# Shaping a minibinder for an antibiotic biosynthesis monooxygenase

The target is an antibiotic biosynthesis monooxygenase from a Pseudonocardiales bacterium. Its site centres on a β-sheet, which offers side chains for packing and strand backbones for hydrogen bonding.

Target sequence: MTNDHEVVDQAVVVIAHYRAQEGAEDTVAALLAEYSGLVRAEPGCAAFSAHQAYEDPREFVLCERYRDRTAFDQHCTSPHYLSIARDRIRPLLDRRDVTLYKGTLEP

Starting binder, 63 residues: MSEEEKLIELAKKYGGKLIIFLEGNEVFVLIKSSDDKKLFIIRFERDKKGKFKPPTLEILEKQ

The predicted pose of the binder on its target:
């Protein structure tokens, strides 16, 4: 017996906007590249990509998908989230906006 | 004007909309709905010849 339509929690889709401090954009880009590989290795991560804006190198958009809210919560307590995203990337940002959306595991 | 340039101009017209260009094979275009309750994600992927495949569209509800 299953509760398929209710047990299939909708994926958590995250769109994050970062604006790097002036002069920090290359460092943020490099940290995001390292971070991306670690997030993609999380069992609960279905997708993670970080994109530097073509027209403004200080602007970045992160597109993330976690299979459910539990997976997103585990991501937020992971060693790489705490050490890279929180402790190394975030201090280099002038702006950080994060929005969560309901989605599916695949578009 | 290329499809990417047209998308950038459209995003600028709607103020606060996002365009993401991925160097290489993929381009993402993110557009917020006018009521800010939805996000449209349009994904363009290049084939082996460098031509864009038909794009995909995803519509997401803000939590």
């Amino acid at each position: 017996m299953t509760n398929d339509h209710e047990v299939v929690d909708q994926a958590v889709v995250v769109i994050a906007h970062y604006r790097a401090q002036e002069g920090a954009e290359d460092t943020v880009a490099a940290l995001l590249a390292e971070y991306s590989g670690l997030v993609r290795a999380e069992p609960g991560c279905a997708a993670f990509s970080a994109h530097q804006a073509y027209e403004d190198p200080r602007e970045f958009v992160l597109c993330e998908r976690y299979r459910d809210r539990t997976a997103f919560d585990q991501h937020c307590t992971s060693p790489h989230y705490l050490s890279i995203a929180r402790d190394r990337i975030r201090p280099l940002l002038d702006r950080r906006d994060v929005t969560l959306y309901k989605g599916t595991l695949e578009p | 004007m290329s499809e990417e340039e047209k998308l950038i101009e459209l995003a600028k017209k709607y103020g606060g909309k996002l365009i993401i260009f991925l160097e290489g094979n993929e381009v993402f275009v993110l557009i917020k709905s006018s009521d800010d309750k939805k996000l449209f994600i349009i994904r363009f992927e290049r084939d082996k010849k460098g031509k864009f495949k038909p794009p995909t569209l995803e519509i997401l509800e803000k939590q």

At the start, binder F28 rests on target H51, while binder L39 and L60 cover target V13, I15 and Y101. The binder's fourth strand and tail run along target T99 to K102.

All structures and outcomes here are a model's predictions, presumably reasonable but never measured. Each variant is built on the current lead, the best design so far, and its mutations are kept only if it ranks higher.

## 1. K to N at position 62

Binder K62, in the fourth strand, lies against target T99 and Y101. Introducing asparagine is predicted to lower binding sharply. No reliable pose emerges, so the cause is uncertain, but lysine's long hydrocarbon stem may supply packing that asparagine cannot.

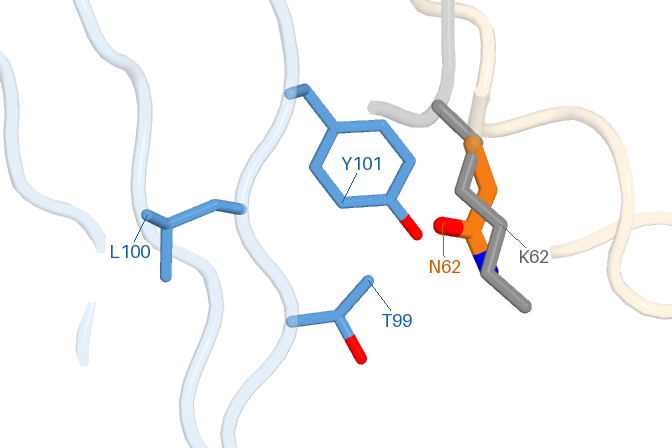
K to N at position 62, with the old side chain gray, the new one orange, and target T99, L100 and Y101 blue. Dashes in these pictures mark polar contacts in a single prediction; only those that persist from model to model count as bonds in the text.

## 2. F to Y at position 21

Binder F21, in the first strand, grazes target Q52 and Y54. Benchmarked against the current lead, the tyrosine variant ranks higher for predicted binding and replaces it. Y21 only brushes Q52, and binder R43 nears the like-charged target R65, so the contacts do not explain the gain.

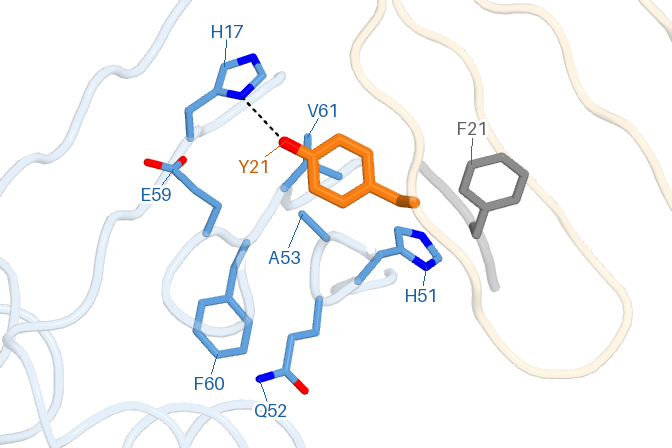
F to Y at position 21, near target H51, Q52 and A53.

## 3. L to Y at position 22

Binder L22, in a loop, makes glancing contact with target Q52. For tyrosine, predicted binding is about steady. The larger ring still only skims Q52, apparently finding nothing more to cover.

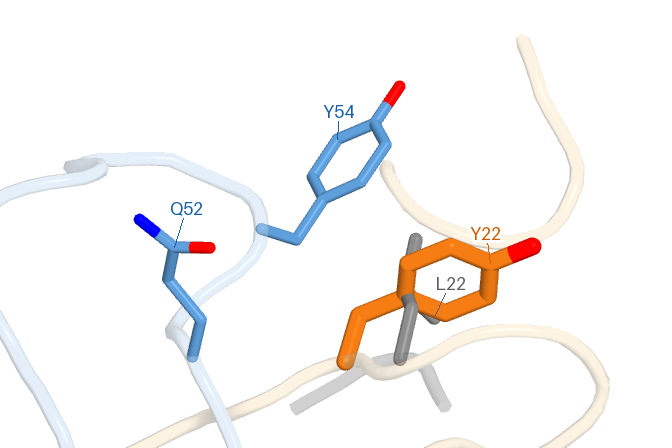
L to Y at position 22, near target Q52 and Y54.

## 4. K to N at position 62

The mutation returns with Y21 in place, where binder K62 still meets target T99 and Y101. Carrying asparagine, the modelled complex appears less stable than the current lead. N62 keeps Y101 but loses T99, and binder Q63 loses its hydrogen bond to the Y101 backbone. A shorter side chain may loosen the tail.

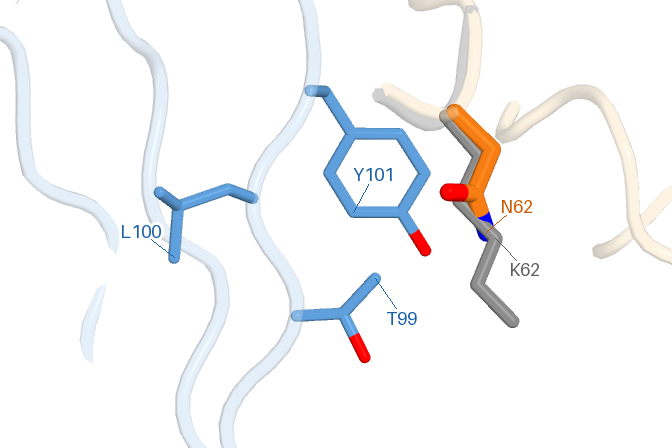
K to N at position 62, beside target T99, L100 and Y101.

## 5. F to W at position 28

Binder F28, in the second strand, leans on target H51. Introducing tryptophan is expected to leave binding roughly intact. W28 also reaches target C63, and binder L60 picks up target I15, but extra contact brings no clear benefit.

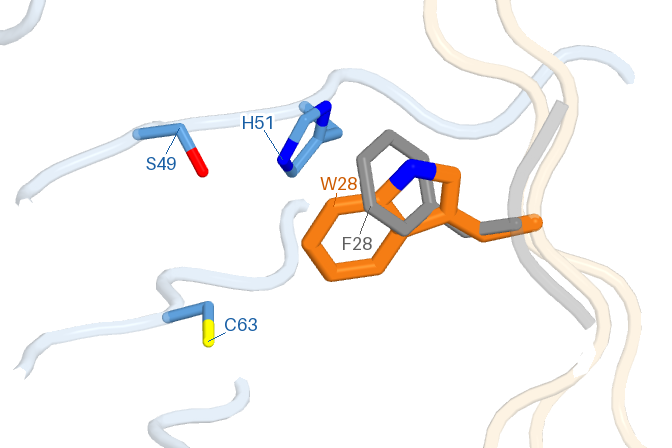
F to W at position 28, with target S49, H51 and C63.

## 6. E to Y at position 61

Binder E61, in the fourth strand, shares a backbone hydrogen bond with target K102. The tyrosine variant ranks about level with the current lead for predicted binding. The bond persists, and binder L60 gains target I15. A backbone interaction probably asks little of the side chain.

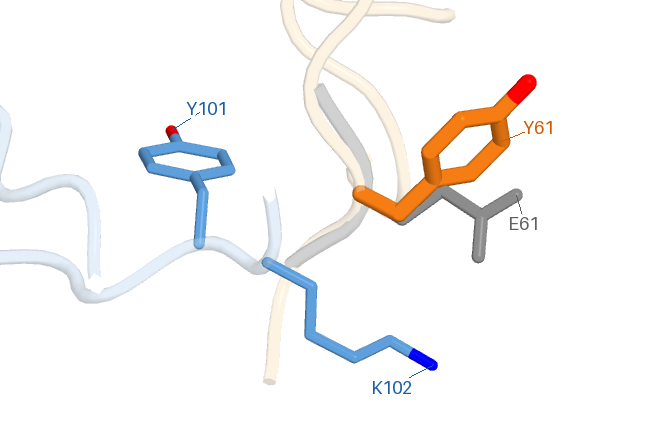
E to Y at position 61, beside target Y101 and K102.

## 7. L to F at position 39

Binder L39, in the third strand, sits against target I15 and Y101. For phenylalanine, predicted binding is far lower. The binder can no longer be placed reliably, perhaps because a rigid ring overfills a space that suits leucine.

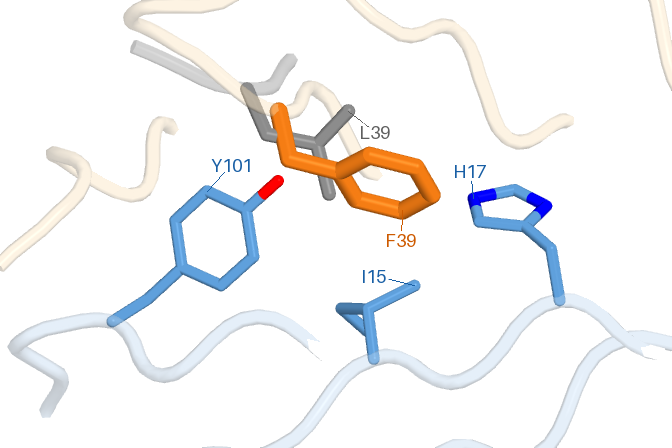
L to F at position 39, with target I15, H17 and Y101.

## 8. I to M at position 19, E to A at position 23

Neither binder I19, in the first strand, nor E23, in a loop, touches the target consistently. Carrying both mutations, the modelled complex appears less stable than the current lead. M19 finds no lasting partner, while A23 meets target H51. These contacts do not explain the loss, and neither mutation can be blamed alone.

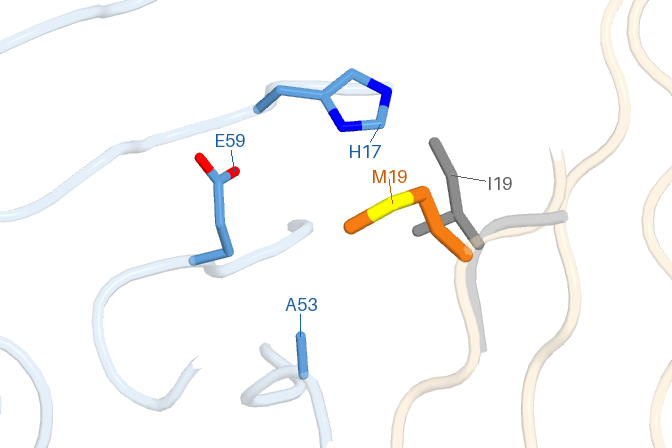
I to M at position 19, with target H17, A53 and E59.

## 9. I to Y at position 19

Binder I19, still without a regular target partner, now changes alone. Introducing tyrosine is predicted to raise binding, and this variant becomes the current lead. Y19 lies against target H51, Q52, A53 and V61. Binder L18 and I20 gain backbone hydrogen bonds with target Y54 and Q52 respectively, and L18 also rests on Y54. The ring plausibly anchors the first strand where it can pair with the target's.

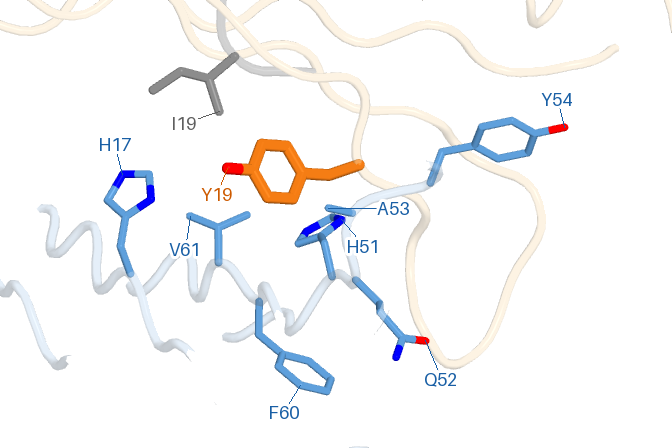
I to Y at position 19, with the old binder overlaid on the new pose, near target H51, Q52, A53 and V61.

## 10. K to F at position 62

Binder K62 spans target T99 and Y101. Against the current lead, the phenylalanine variant ranks lower for predicted binding. F62 keeps both partners and binder L60 gains target I15, but binder Q63 loses its backbone hydrogen bond with target L100. Like asparagine, the ring may unsettle the tail.

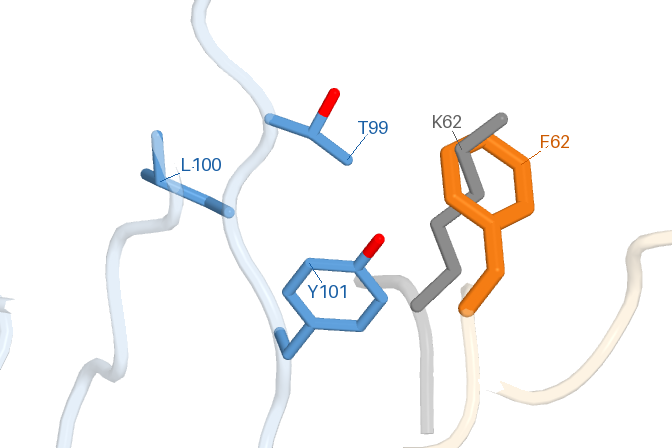
K to F at position 62, beside target T99, L100 and Y101.

## 11. Y to P at position 21

Binder Y21 now rests on target S49 and H51. For proline, predicted binding is far higher, and the mutation is kept. P21 retains H51, which gains a backbone hydrogen bond from binder E26 and loses contact with binder L22. Proline restricts backbone rotation and may set up the following loop favorably.

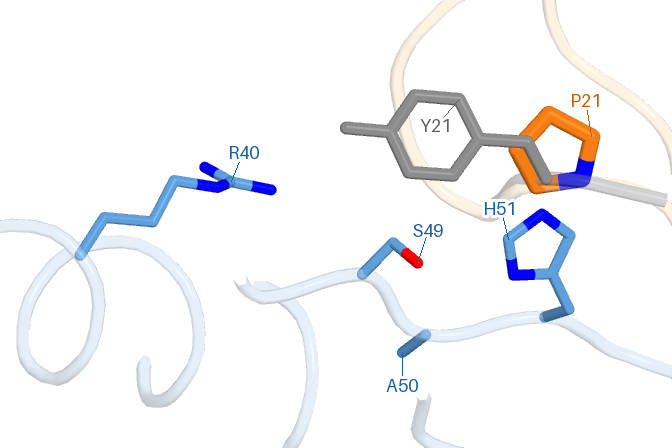
Y to P at position 21, with target R40, S49, A50 and H51.

## 12. K to E at position 17, L to F at position 30

Binder K17, in the first strand, brushes target D56 and E59, while binder L30, in the second, contacts target V61. Carrying both mutations, the modelled complex appears less stable than the current lead. E17 has no lasting contact, and F30 keeps V61. Binder F28 trades V61 for target C63, and binder Y19 gains target F60. Charge repulsion or crowding could be responsible, but the pair cannot separate them.

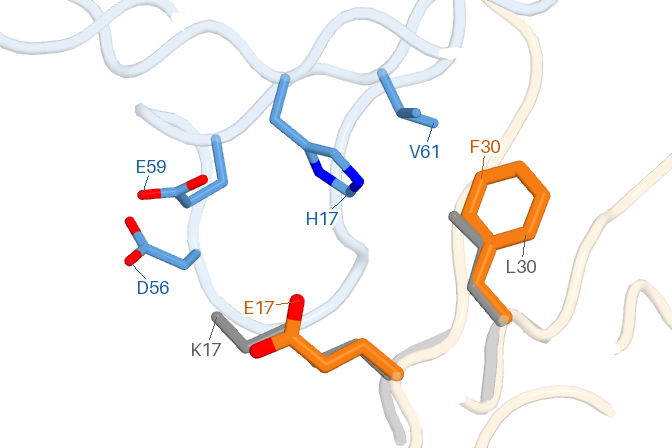
K to E at position 17 and L to F at position 30, near target D56, E59 and V61.

## 13. F to Y at position 28

Binder F28 now contacts target H51 and V61. Introducing tyrosine is expected to leave binding about the same. Y28 keeps H51, hydrogen bonds to target S49 and exchanges V61 for C63. The new bond may merely repay the cost of stripping water from the hydroxyl.

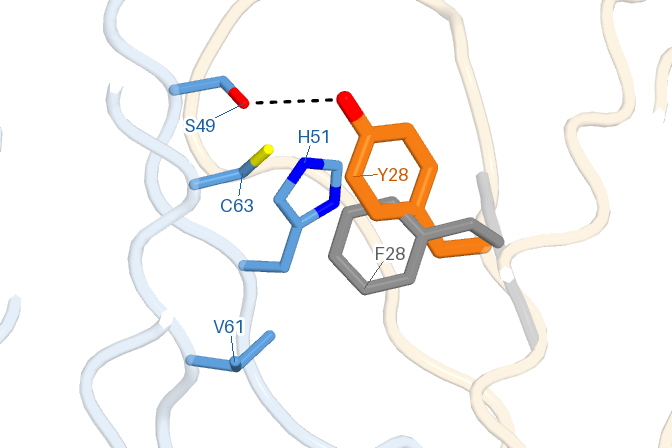
F to Y at position 28, with target S49, H51, V61 and C63.

## 14. E to Q at position 58

Binder E58, in the fourth strand, forms a salt bridge with target R65 and touches P107. The glutamine variant ranks below the current lead for predicted binding. Q58 only grazes target T104 and L105, while binder E4, I8 and R43 lose target Y54, E55 and P107 respectively. Since the two side chains are similar in size, the lost charge is the likely cause.

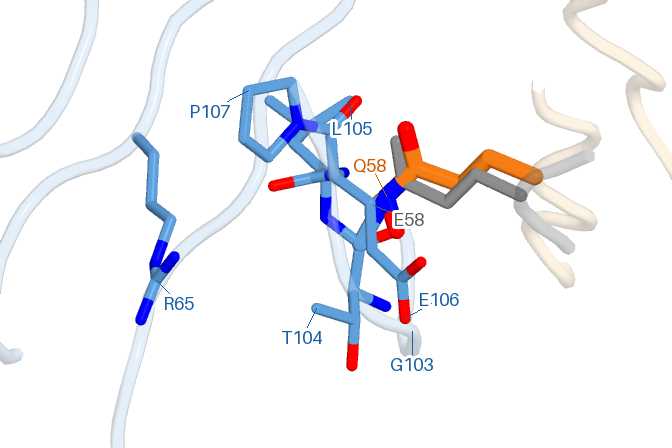
E to Q at position 58, with target R65, T104, L105 and P107.

## 15. E to M at position 61

Binder E61 meets target K102 backbone to backbone. For methionine, predicted binding is essentially steady. The hydrogen bond survives, again suggesting that this side chain matters little.

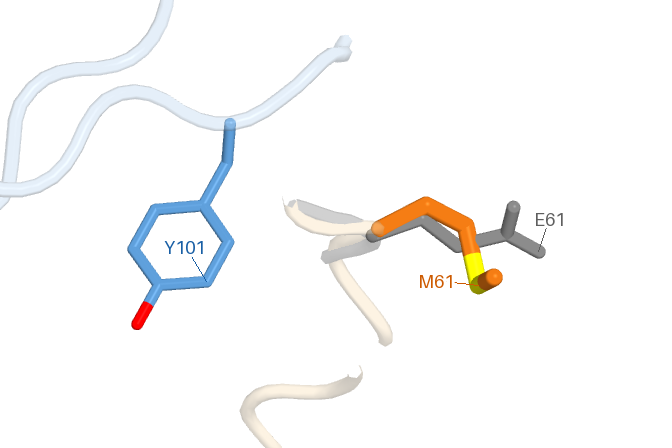
E to M at position 61, beside target Y101.

## 16. I to K at position 20, F to I at position 28

Binder I20 pairs with the backbone of target Q52 and touches Y54, while binder F28 contacts target H51 and V61. Carrying both mutations, the modelled complex appears more stable, and this variant becomes the current lead. K20 keeps those interactions and adds packing against Q52, I28 holds only H51, and binder V27 gains Y54. Lysine's reach or isoleucine's smaller bulk may help, but neither is tested alone.

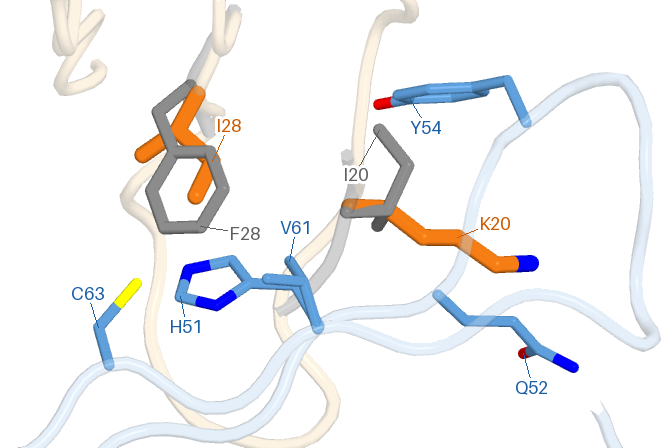
I to K at position 20 and F to I at position 28, with target H51, Q52, Y54 and V61.

## 17. Q to F at position 63

Binder Q63, the last residue, lies along target L100, Y101 and K102, hydrogen bonding to the backbones of the first two. The phenylalanine variant ranks about equally with the current lead for predicted binding. F63 adds target Q10 and V12 but gives up the bond to Y101, so the effects may cancel.

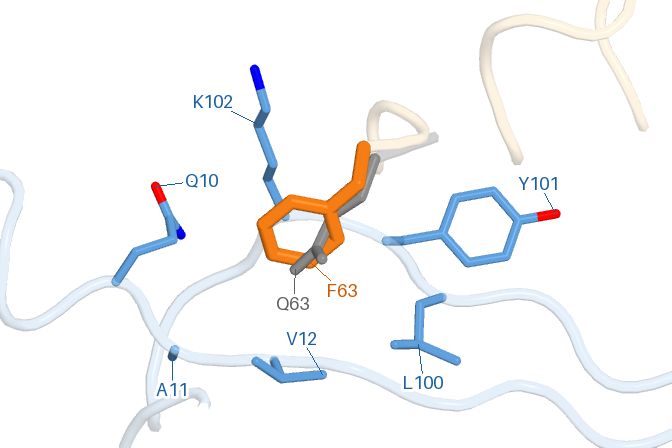
Q to F at position 63, with target Q10, V12, L100 and Y101.

## What the predictions favor

The best design is variant 16, predicted to bind far better than the start. It carries Y19, K20, P21 and I28.

Final sequence: MSEEEKLIELAKKYGGKLYKPLEGNEVIVLIKSSDDKKLFIIRFERDKKGKFKPPTLEILEKQ

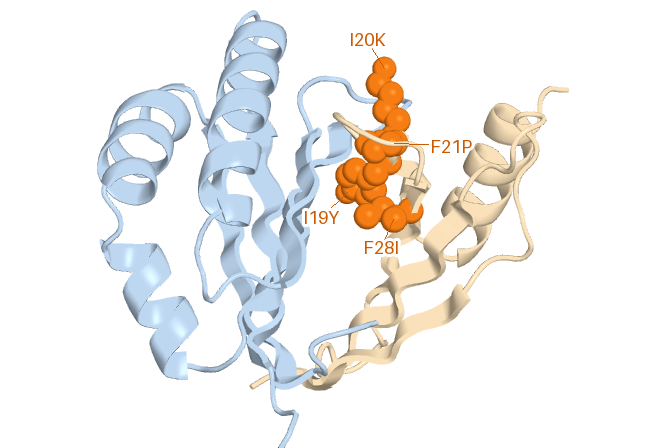
The final complex, with the target pale blue, the binder pale orange and side chains that differ from the start as orange spheres.

The predictions favor a binder that pairs backbones with two stretches of the target. Along target A50 to Y54, they favor tyrosine at binder position 19, proline at 21, and K20 together with I28. In the final model, binder L22 also nestles against target A29, L32, A50 and F60, while binder K12 and E23 form salt bridges with target E55 and R40 respectively.

Around target T99 to K102, they favor keeping leucine at binder position 39, alongside the untested L60, and a long, flexible lysine at 62. Binder position 58 does best with a negative charge facing target R65. Binder positions 61 and 63 tolerate the replacements tried, and larger rings at 28 add little. The changes to avoid are phenylalanine at 39, asparagine or phenylalanine at 62, neutralizing 58, and the combinations M19 with A23 and E17 with F30.